The target was a nuclear transport factor 2 family protein from Pseudomonadota.

Target sequence: MTNFLSRWHKSIEDKIVDSTMMVDEVEFCSPLVYKPIIGVEMVTKYLIAANDVLNNPNFRYISEFTDQNKACLVFETKLDDIEVTGIDLIEWNDEEKMVKLSVFIRPFSALTKVGEHMSMKLNAMS

Starting binder sequence: NRDLTHLTYEEVEELIAEGKAKGLSAAQMVALEFHADQYTELKDAGASDDKLRVAAEAIFRILQ

Predicted starting complex, target first:
């Protein structure tokens, strides 16, 4: 396991979004919005909200595939009794900082439920 | 009561630009862009006026 992924797993276990693990112009592709979110400040706020929604007691990574500076982490969680399956596709640079994160979620009902919770959480933070 | 169910794609982009021009915080801008995108996605899907209105109201609440 790479140094970046060890820090990533630690941050997930600790339920912390660590902005020092990201480059200033980090790109985040949400399964809920078309346009990528660019920049560590905005990405950190979005990921704090996403962490509160998805990284609940049912959250677990079930598969991990890595190739050099890229990883595909398959996760499961549950939200309002709906099973959520998703993928964190992560890219980091040689300085062990994340440059891009893309998240994918299935099925449609799970994505819809996640969207409802994200809307509420982002409204509360704004 | 404004007719929030007929925002064009250009009008939605203008609302995002308004938020940037007002200097909204990162948390406010993330929420603004989320709801703007939800409006656009709902519009593309042919969603009900009620759903469009909810998304638009969230946009304008942030911009107040």
């Amino acid at each position: 396991m790479t140094n970046f992924l060890s820090r990533w797993h630690k941050s997930i276990e600790d339920k912390i979004v660590d902005s020092t693990m990201m480059v200033d112009e980090v790109e985040f592709c949400s399964p809920l919005v078309y346009k990528p979110i660019i920049g560590v400040e905005m990405v950190t706020k979005y990921l704090i909200a996403a962490n509160d929604v998805l990284n609940n007691p049912n959250f677990r990574y079930i598969s991990e595939f890595t190739d050099q500076n890229k990883a595909c982490l398959v996760f499961e969680t549950k939200l309002d009794d709906i099973e959520v399956t998703g993928i964190d596709l992560i890219e980091w640079n040689d300085e062990e900082k994340m440059v891009k994160l893309s998240v994918f979620i299935r099925p449609f009902s799970a994505l819809t439920k996640v969207g409802e919770h994200m809307s509420m959480k982002l409204n509360a933070m704004s | 009561n404004r007719d929030l169910t007929h925002l064009t794609y250009e009008e939605v982009e203008e609302l995002i630009a308004e938020g940037k021009a007002k200097g909204l915080s990162a948390a406010q801008m993330v929420a603004l862009e989320f709801h703007a995108d939800q409006y656009t996605e709902l519009k593309d899907a042919g969603a009900s006026d009620d759903k469009l209105r909810v998304a638009a109201e969230a946009i304008f609440r942030i911009l107040q």

All structures and changes in binding described here are the predictions of a computational model, and none was observed in an experiment.

## Round 1: positions 34 and 62

Replacing F with K at binder position 34 and I with V at position 62 gave a large predicted loss. The model could not place the variant reliably. F34, on the binder's second helix, had nestled among target L32, V33, Y46, M118, S119 and L122, whereas I62, on the third, only grazed target S126. Burying a charge in that mostly nonpolar pocket was the likelier problem, although the replacements were not tested separately.

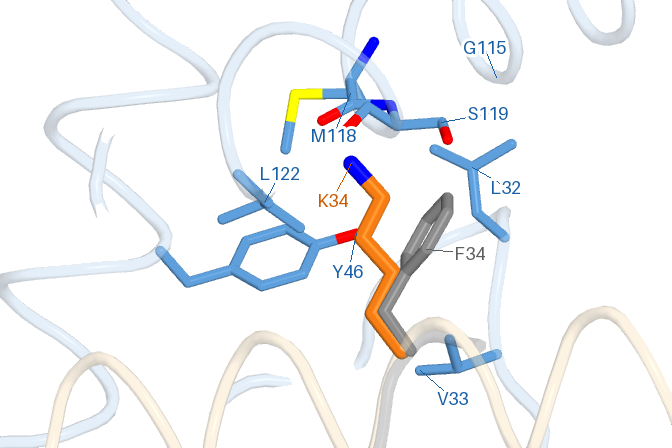
F to K at position 34, overlaid on the parent's pose near target L32, V33, Y46, M118 and L122, with the old side chain gray, the new one orange and target residues blue. Each close-up shows one of several predicted models, with close polar atoms joined by dashes; the discussion ignores those that don't recur across predictions.

## Round 2: positions 31 and 34

With A to Y at position 31 and F to M at position 34, the binder was far less likely to bind, by the model, and had no dependable pose. The small A31 had rested against target L122, where a tyrosine may not have fitted. Methionine kept position 34 nonpolar but lacked the flat, rigid ring. Either could have been responsible.

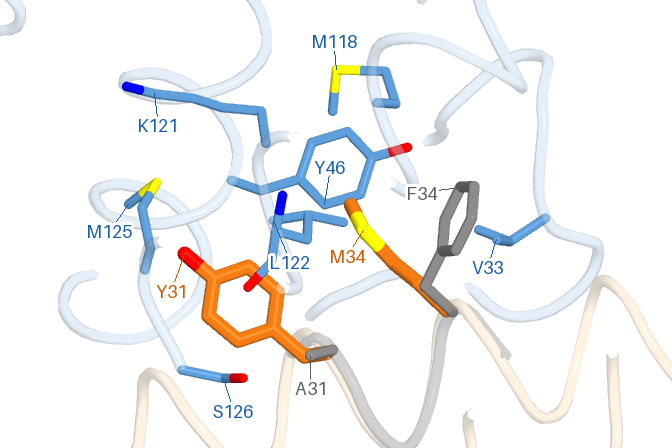
A to Y at position 31 and F to M at position 34, overlaid on the parent's pose near target V33, Y46, M118 and L122.

## Round 3: position 37

D to I at position 37 was predicted to destabilize the complex severely, leaving its geometry uncertain. D37 had lain against target V33 and Y34 and hydrogen-bonded to the Y34 backbone. Isoleucine cannot make that side-chain bond, and it branches close to the main chain, which may have been awkward beside this target loop.

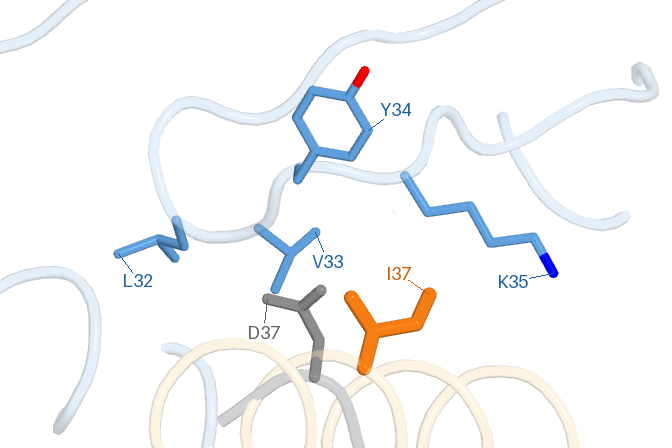
D to I at position 37, beside target L32, V33, Y34 and K35.

## Round 4: positions 27, 29 and 38

Three replacements, A to E at position 27, M to I at 29 and Q to N at 38, together were far inferior by the score. No trustworthy pose emerged. In the parent sequence, A27 had touched target K45, M29 had touched target M42, and Q38 had hydrogen-bonded to the target's L32 backbone. The shorter asparagine may have fallen out of reach, but the cause could not be isolated. Offering K45 an opposite charge did not rescue the combination.

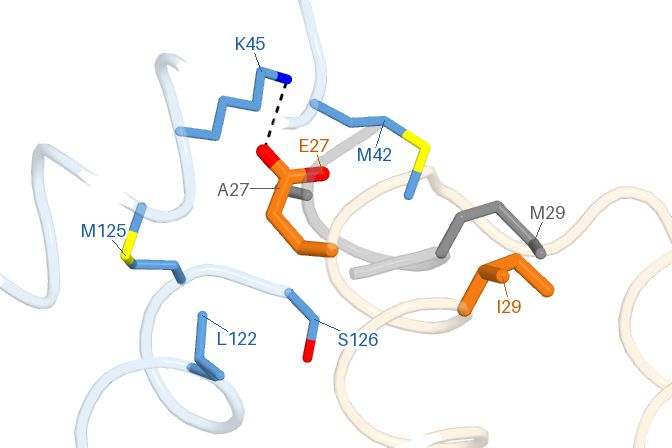
A to E at position 27 and M to I at position 29, near target M42, K45 and M125.

## Round 5: position 35

H to E at position 35 brought a large predicted loss, and the binder's placement became unreliable. H35 had leaned on target S119 and hydrogen-bonded to target N123. Glutamate can accept hydrogen bonds too, so the trouble may have been the missing ring or a negative charge at the rim of the nonpolar pocket.

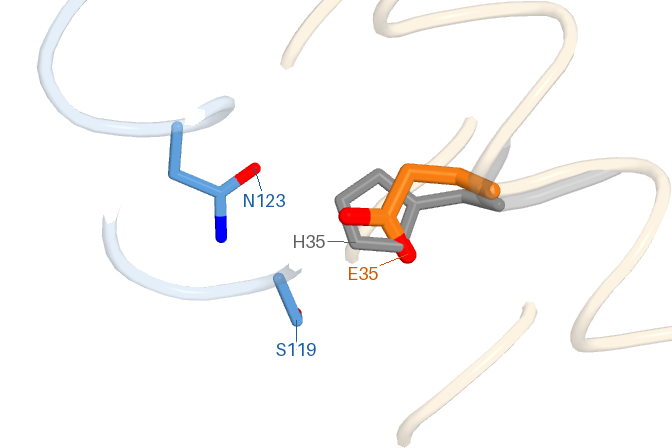
H to E at position 35, overlaid on the parent's pose near target S119 and N123.

## Round 6: position 58

A to N at position 58 made the binder more likely to bind, by the model. The alanine, on the third helix, had made no lasting contact, but the asparagine amide reached target N123 and formed a hydrogen bond. Binder A26 meanwhile lost touch with target M42. Giving an idle position a polar partner probably outweighed that loss, and this variant became the parent sequence.

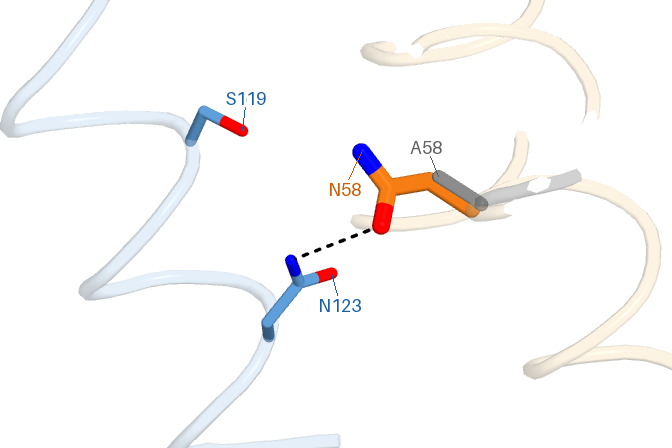
A to N at position 58, near target S119 and N123.

## Round 7: positions 27 and 28

The variant with A to L at position 27 and Q to F at position 28 was far inferior by the score. The model found no convincing arrangement for it. A27 had sat against target K45, and Q28 against target S126. Two bulkier, nonpolar side chains may have crowded this partly polar edge of the site.

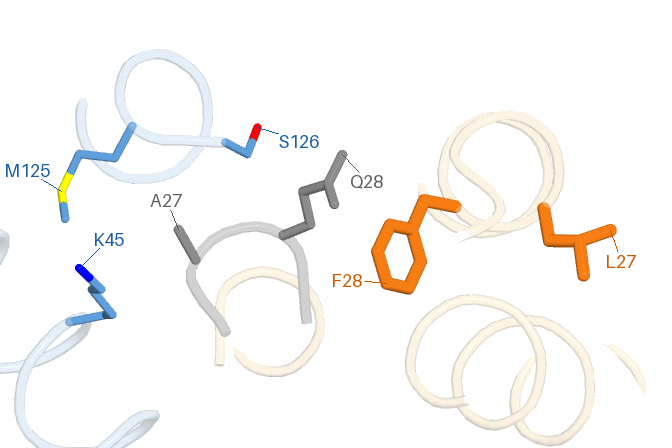
A to L at position 27 and Q to F at position 28, overlaid on the parent's pose near target K45, M125 and S126.

## Round 8: positions 13 and 37

E to D at position 13 with D to Y at position 37 left predicted binding about the same. On the first helix, the shorter D13 lost the salt bridge to target K35. Y37 gave up hydrogen bonds to the target's Y34 and K35 backbone and lay against V33 and K35 instead. Binder Q38 and E41 gained contact with target V33 as F34 lost it, and A26 met target K45. New packing seemed to offset the lost polar bonds, which suggested that isoleucine's problem in round 3 went beyond hydrogen bonding. The parent sequence stayed.

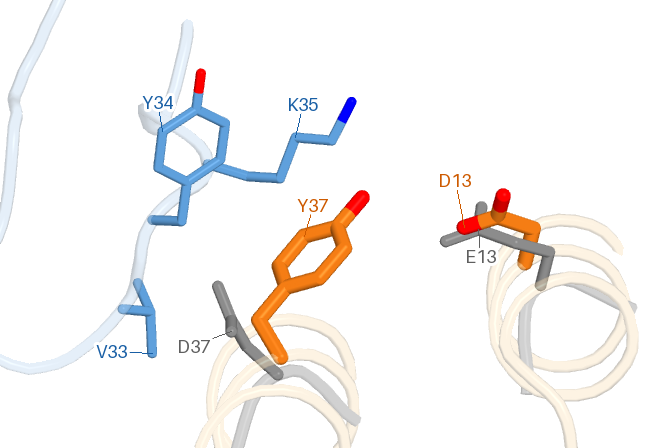
E to D at position 13 and D to Y at position 37, near target V33, Y34 and K35.

## Round 9: positions 27 and 34

A to L at position 27 and F to H at position 34 were together predicted to destabilize the complex. L27 kept contact with target K45 and reached M125, so leucine could be accommodated there. H34 hydrogen-bonded to target Y46 and still touched L122, but lost L32, V33, M118 and S119. Among other shifts, binder D37 lost its bond to the target's Y34 backbone. The smaller, more polar ring probably filled the pocket too poorly for a hydrogen bond to compensate.

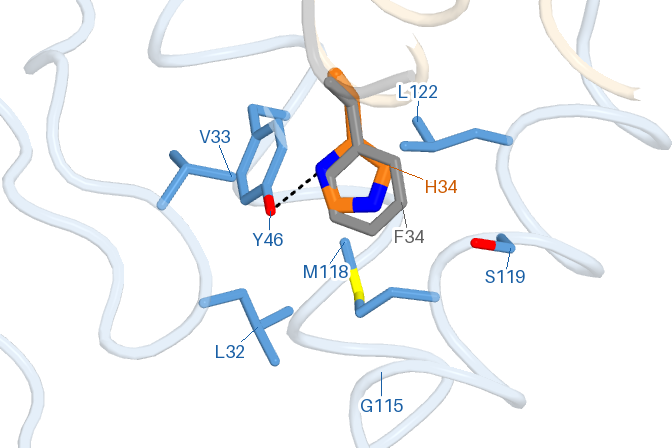
F to H at position 34, among target L32, V33, Y46, M118, S119 and L122.

## Round 10: positions 26 and 37

Combining A to S at position 26 with D to Y at position 37 produced no clear predicted change. The serine hydroxyl added a hydrogen bond to target E41, while Y37 again exchanged backbone bonds for packing on target V33 and K35. The binder's own E41 engaged target V33 and the Y34 backbone, but the E13 salt bridge disappeared, as did the contacts of M29 with target M42 and F34 with target V33. Gains and losses apparently cancelled, and neither replacement was kept.

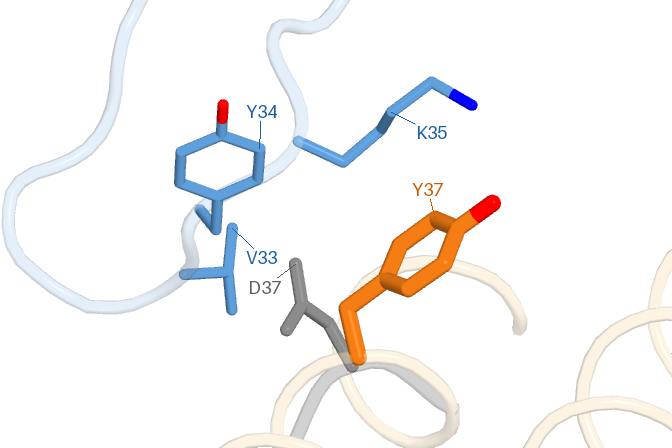
D to Y at position 37, beside target V33, Y34 and K35.

## Round 11: positions 31 and 33

A large predicted loss followed A to K at position 31 and E to K at position 33. The pose was too uncertain to interpret. A31 had touched target L122, and E33 had touched target M42. As in round 2, position 31 may have lacked room for a large side chain, though reversing the charge at 33, not far from target K35, could also have mattered.

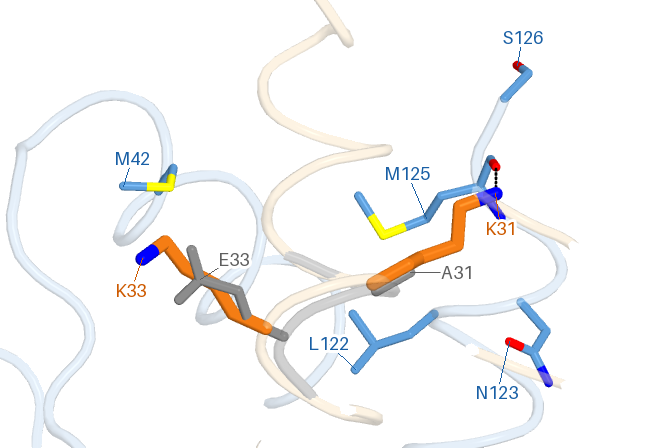
A to K at position 31 and E to K at position 33, near target M42, L122 and M125.

## Round 12: positions 36, 37 and 41

A to G at position 36, D to G at 37 and E to Q at 41 gave a predicted gain. Position 36 had no persistent contact before or after. G37 surrendered the aspartate's backbone bonds and merely brushed target V33. Q41, however, hydrogen-bonded to the target's L32 and Y34 backbone and packed against V33, where the glutamate had scarcely reached Y34. Binder A26 regained target M42, and V30 lost target L122.

Glutamine can both donate and accept hydrogen bonds, which suits an exposed backbone, and G37 may have cleared its path. No replacement was isolated, and all three entered the parent sequence.

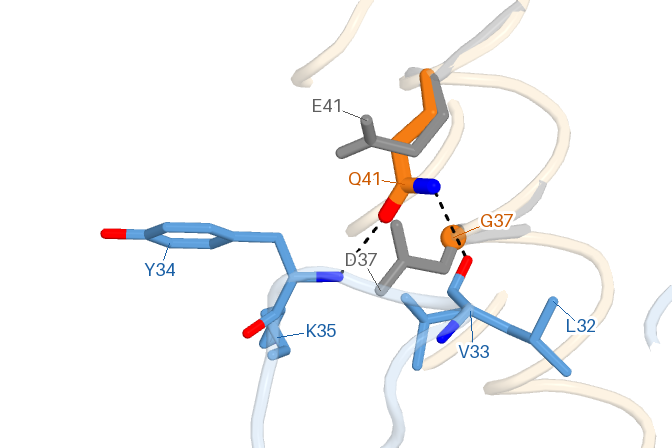
D to G at position 37 and E to Q at position 41, beside target L32, V33, Y34 and K35.

## Round 13: positions 38 and 55

Q to Y at position 38 and A to Q at position 55 were predicted to stabilize the complex. Y38 traded a hydrogen bond to the target's L32 backbone for ring contacts with L32 and G115, whose lack of a side chain leaves space. Q55 hydrogen-bonded to target S119, where alanine had made no steady contact, and N58 also bonded to S119. Binder Q41 lost the loop contacts it had just acquired, so these were evidently dispensable here. Either replacement could have driven the gain, and both were carried forward.

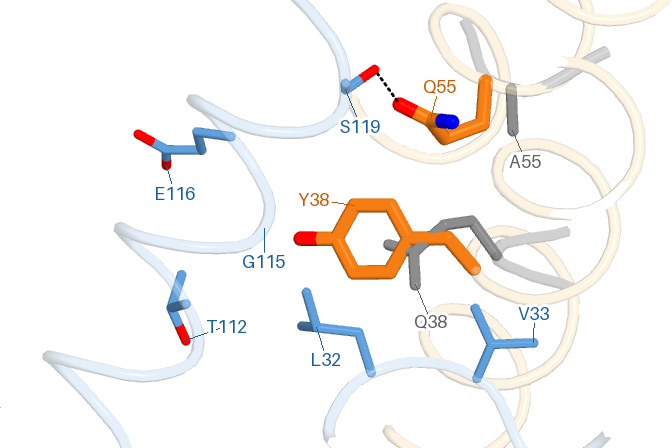
Q to Y at position 38 and A to Q at position 55, near target L32, G115 and S119.

## Round 14: position 28

Q to K at position 28 was about level with the parent sequence by the score. Both long, polar side chains rested on target S126, and the added charge found no partner. The replacement was not adopted.

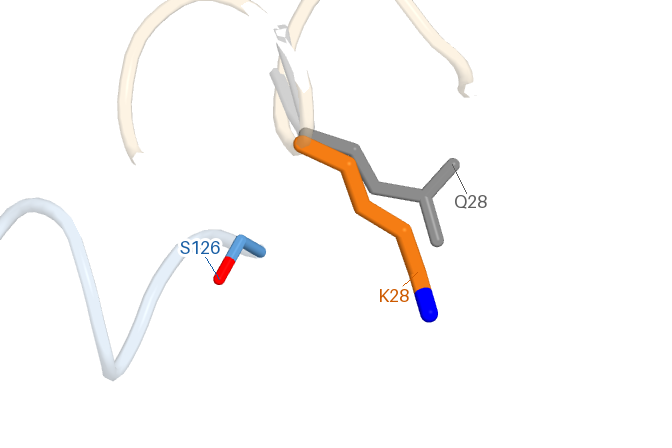
Q to K at position 28, beside target S126.

## Round 15: positions 27 and 28

With A to T at position 27 and Q to K at position 28, the binder was more likely to bind, by the model. Position 27 switched from target K45 to M125, a suitable nonpolar partner for threonine's methyl group, while K28 only skimmed S126. Binder N58 lost its bond to target S119 and packed against N123. Because K28 alone had been neutral, T27 was the probable source of the gain, alone or in concert with the lysine. Both joined the parent sequence.

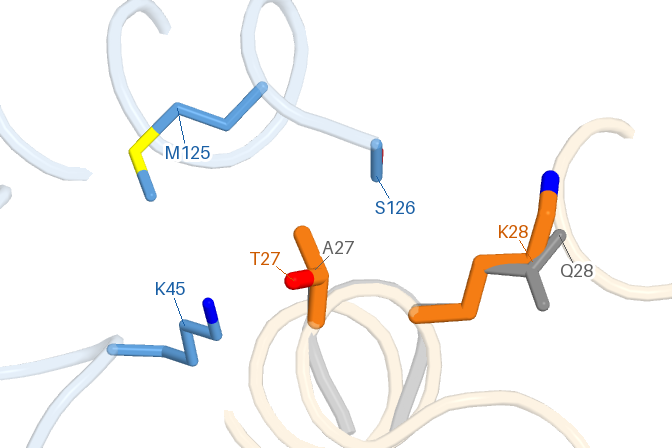
A to T at position 27 and Q to K at position 28, near target K45, M125 and S126.

## Round 16: positions 33 and 55

E to Y at position 33 and Q to N at position 55 made the design far inferior by the score. Y33 kept target M42 and added K35, but binder E13 stopped packing on K35 and V30 lost target I37. The shorter N55 lost the hydrogen bond to target S119. The ring may have displaced its neighbors, and a new salt bridge between binder K51 and target E116 did not compensate. These modest shifts did not fully explain so large a loss.

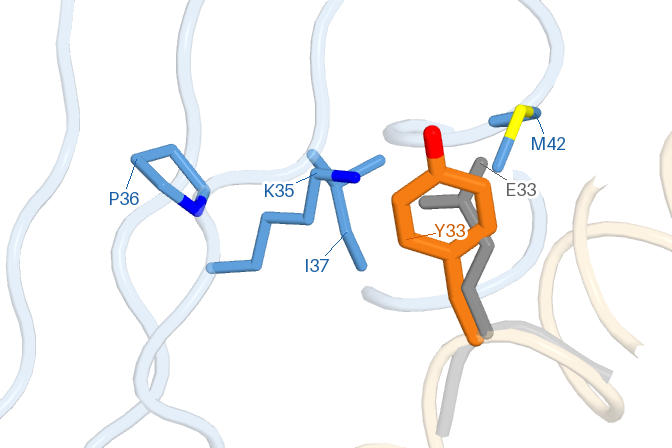
E to Y at position 33, near target K35, P36, I37 and M42.

## Round 17: positions 13, 26 and 35

E to Q at position 13, A to R at 26 and H to I at 35 were predicted to destabilize the complex greatly, and no reliable pose remained. Neutral Q13 could not preserve the salt bridge to target K35. Arginine put a long side chain where A26 had fitted against target E41 and M42, and isoleucine removed the ring beside target S119. Any of these could have contributed.

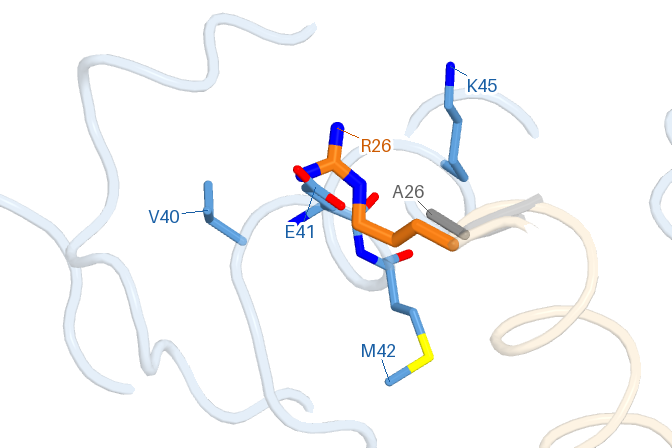
A to R at position 26, overlaid on the parent's pose near target V40, E41, M42 and K45.

## The final design and what the target favored

The best design came from round 15 and carried T27, K28, G36, G37, Y38, Q41, Q55 and N58. It was far superior to the start by the score, with a confidently predicted interface.

Final binder sequence: NRDLTHLTYEEVEELIAEGKAKGLSATKMVALEFHGGYYTQLKDAGASDDKLRVQAENIFRILQ

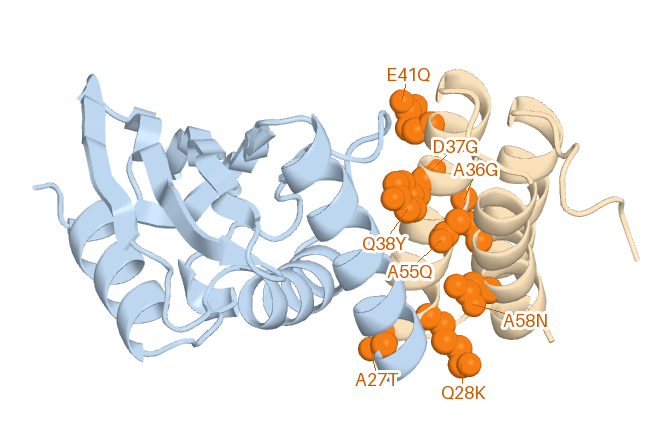
The final complex, with the target pale blue, the binder pale orange and side chains that differ from the start as orange spheres.

The predictions favored a nonpolar core on the binder's second helix, centered on F34 in the pocket of target L32, V33, Y46, M118, S119 and L122. Around it, V30 covered target I37, M42 and Y46, and Y38 covered L32 and G115. Small side chains suited the close approaches: A26 at target E41 and M42, T27 at M125, and A31 at L122.

At the rim, the predictions favored polar side chains with enough reach. Q55 hydrogen-bonded to target S119, N58 lay against N123, and the unchanged R61 bonded to N123 and S126. H35 stayed beside target S119 and E33 beside M42, while the salt bridge from E13 to target K35 persisted but could be traded for other contacts.

The clearest things to avoid, by the model, were glutamate at position 35 and isoleucine at 37, each very costly alone. Every variant that replaced F34 or E33, enlarged A31, or shortened the glutamine at 38 or 55 also fared worse, though always alongside other replacements. Overall, the predictions favored keeping the aromatic anchor and its small neighbors while extending contacts at the edges.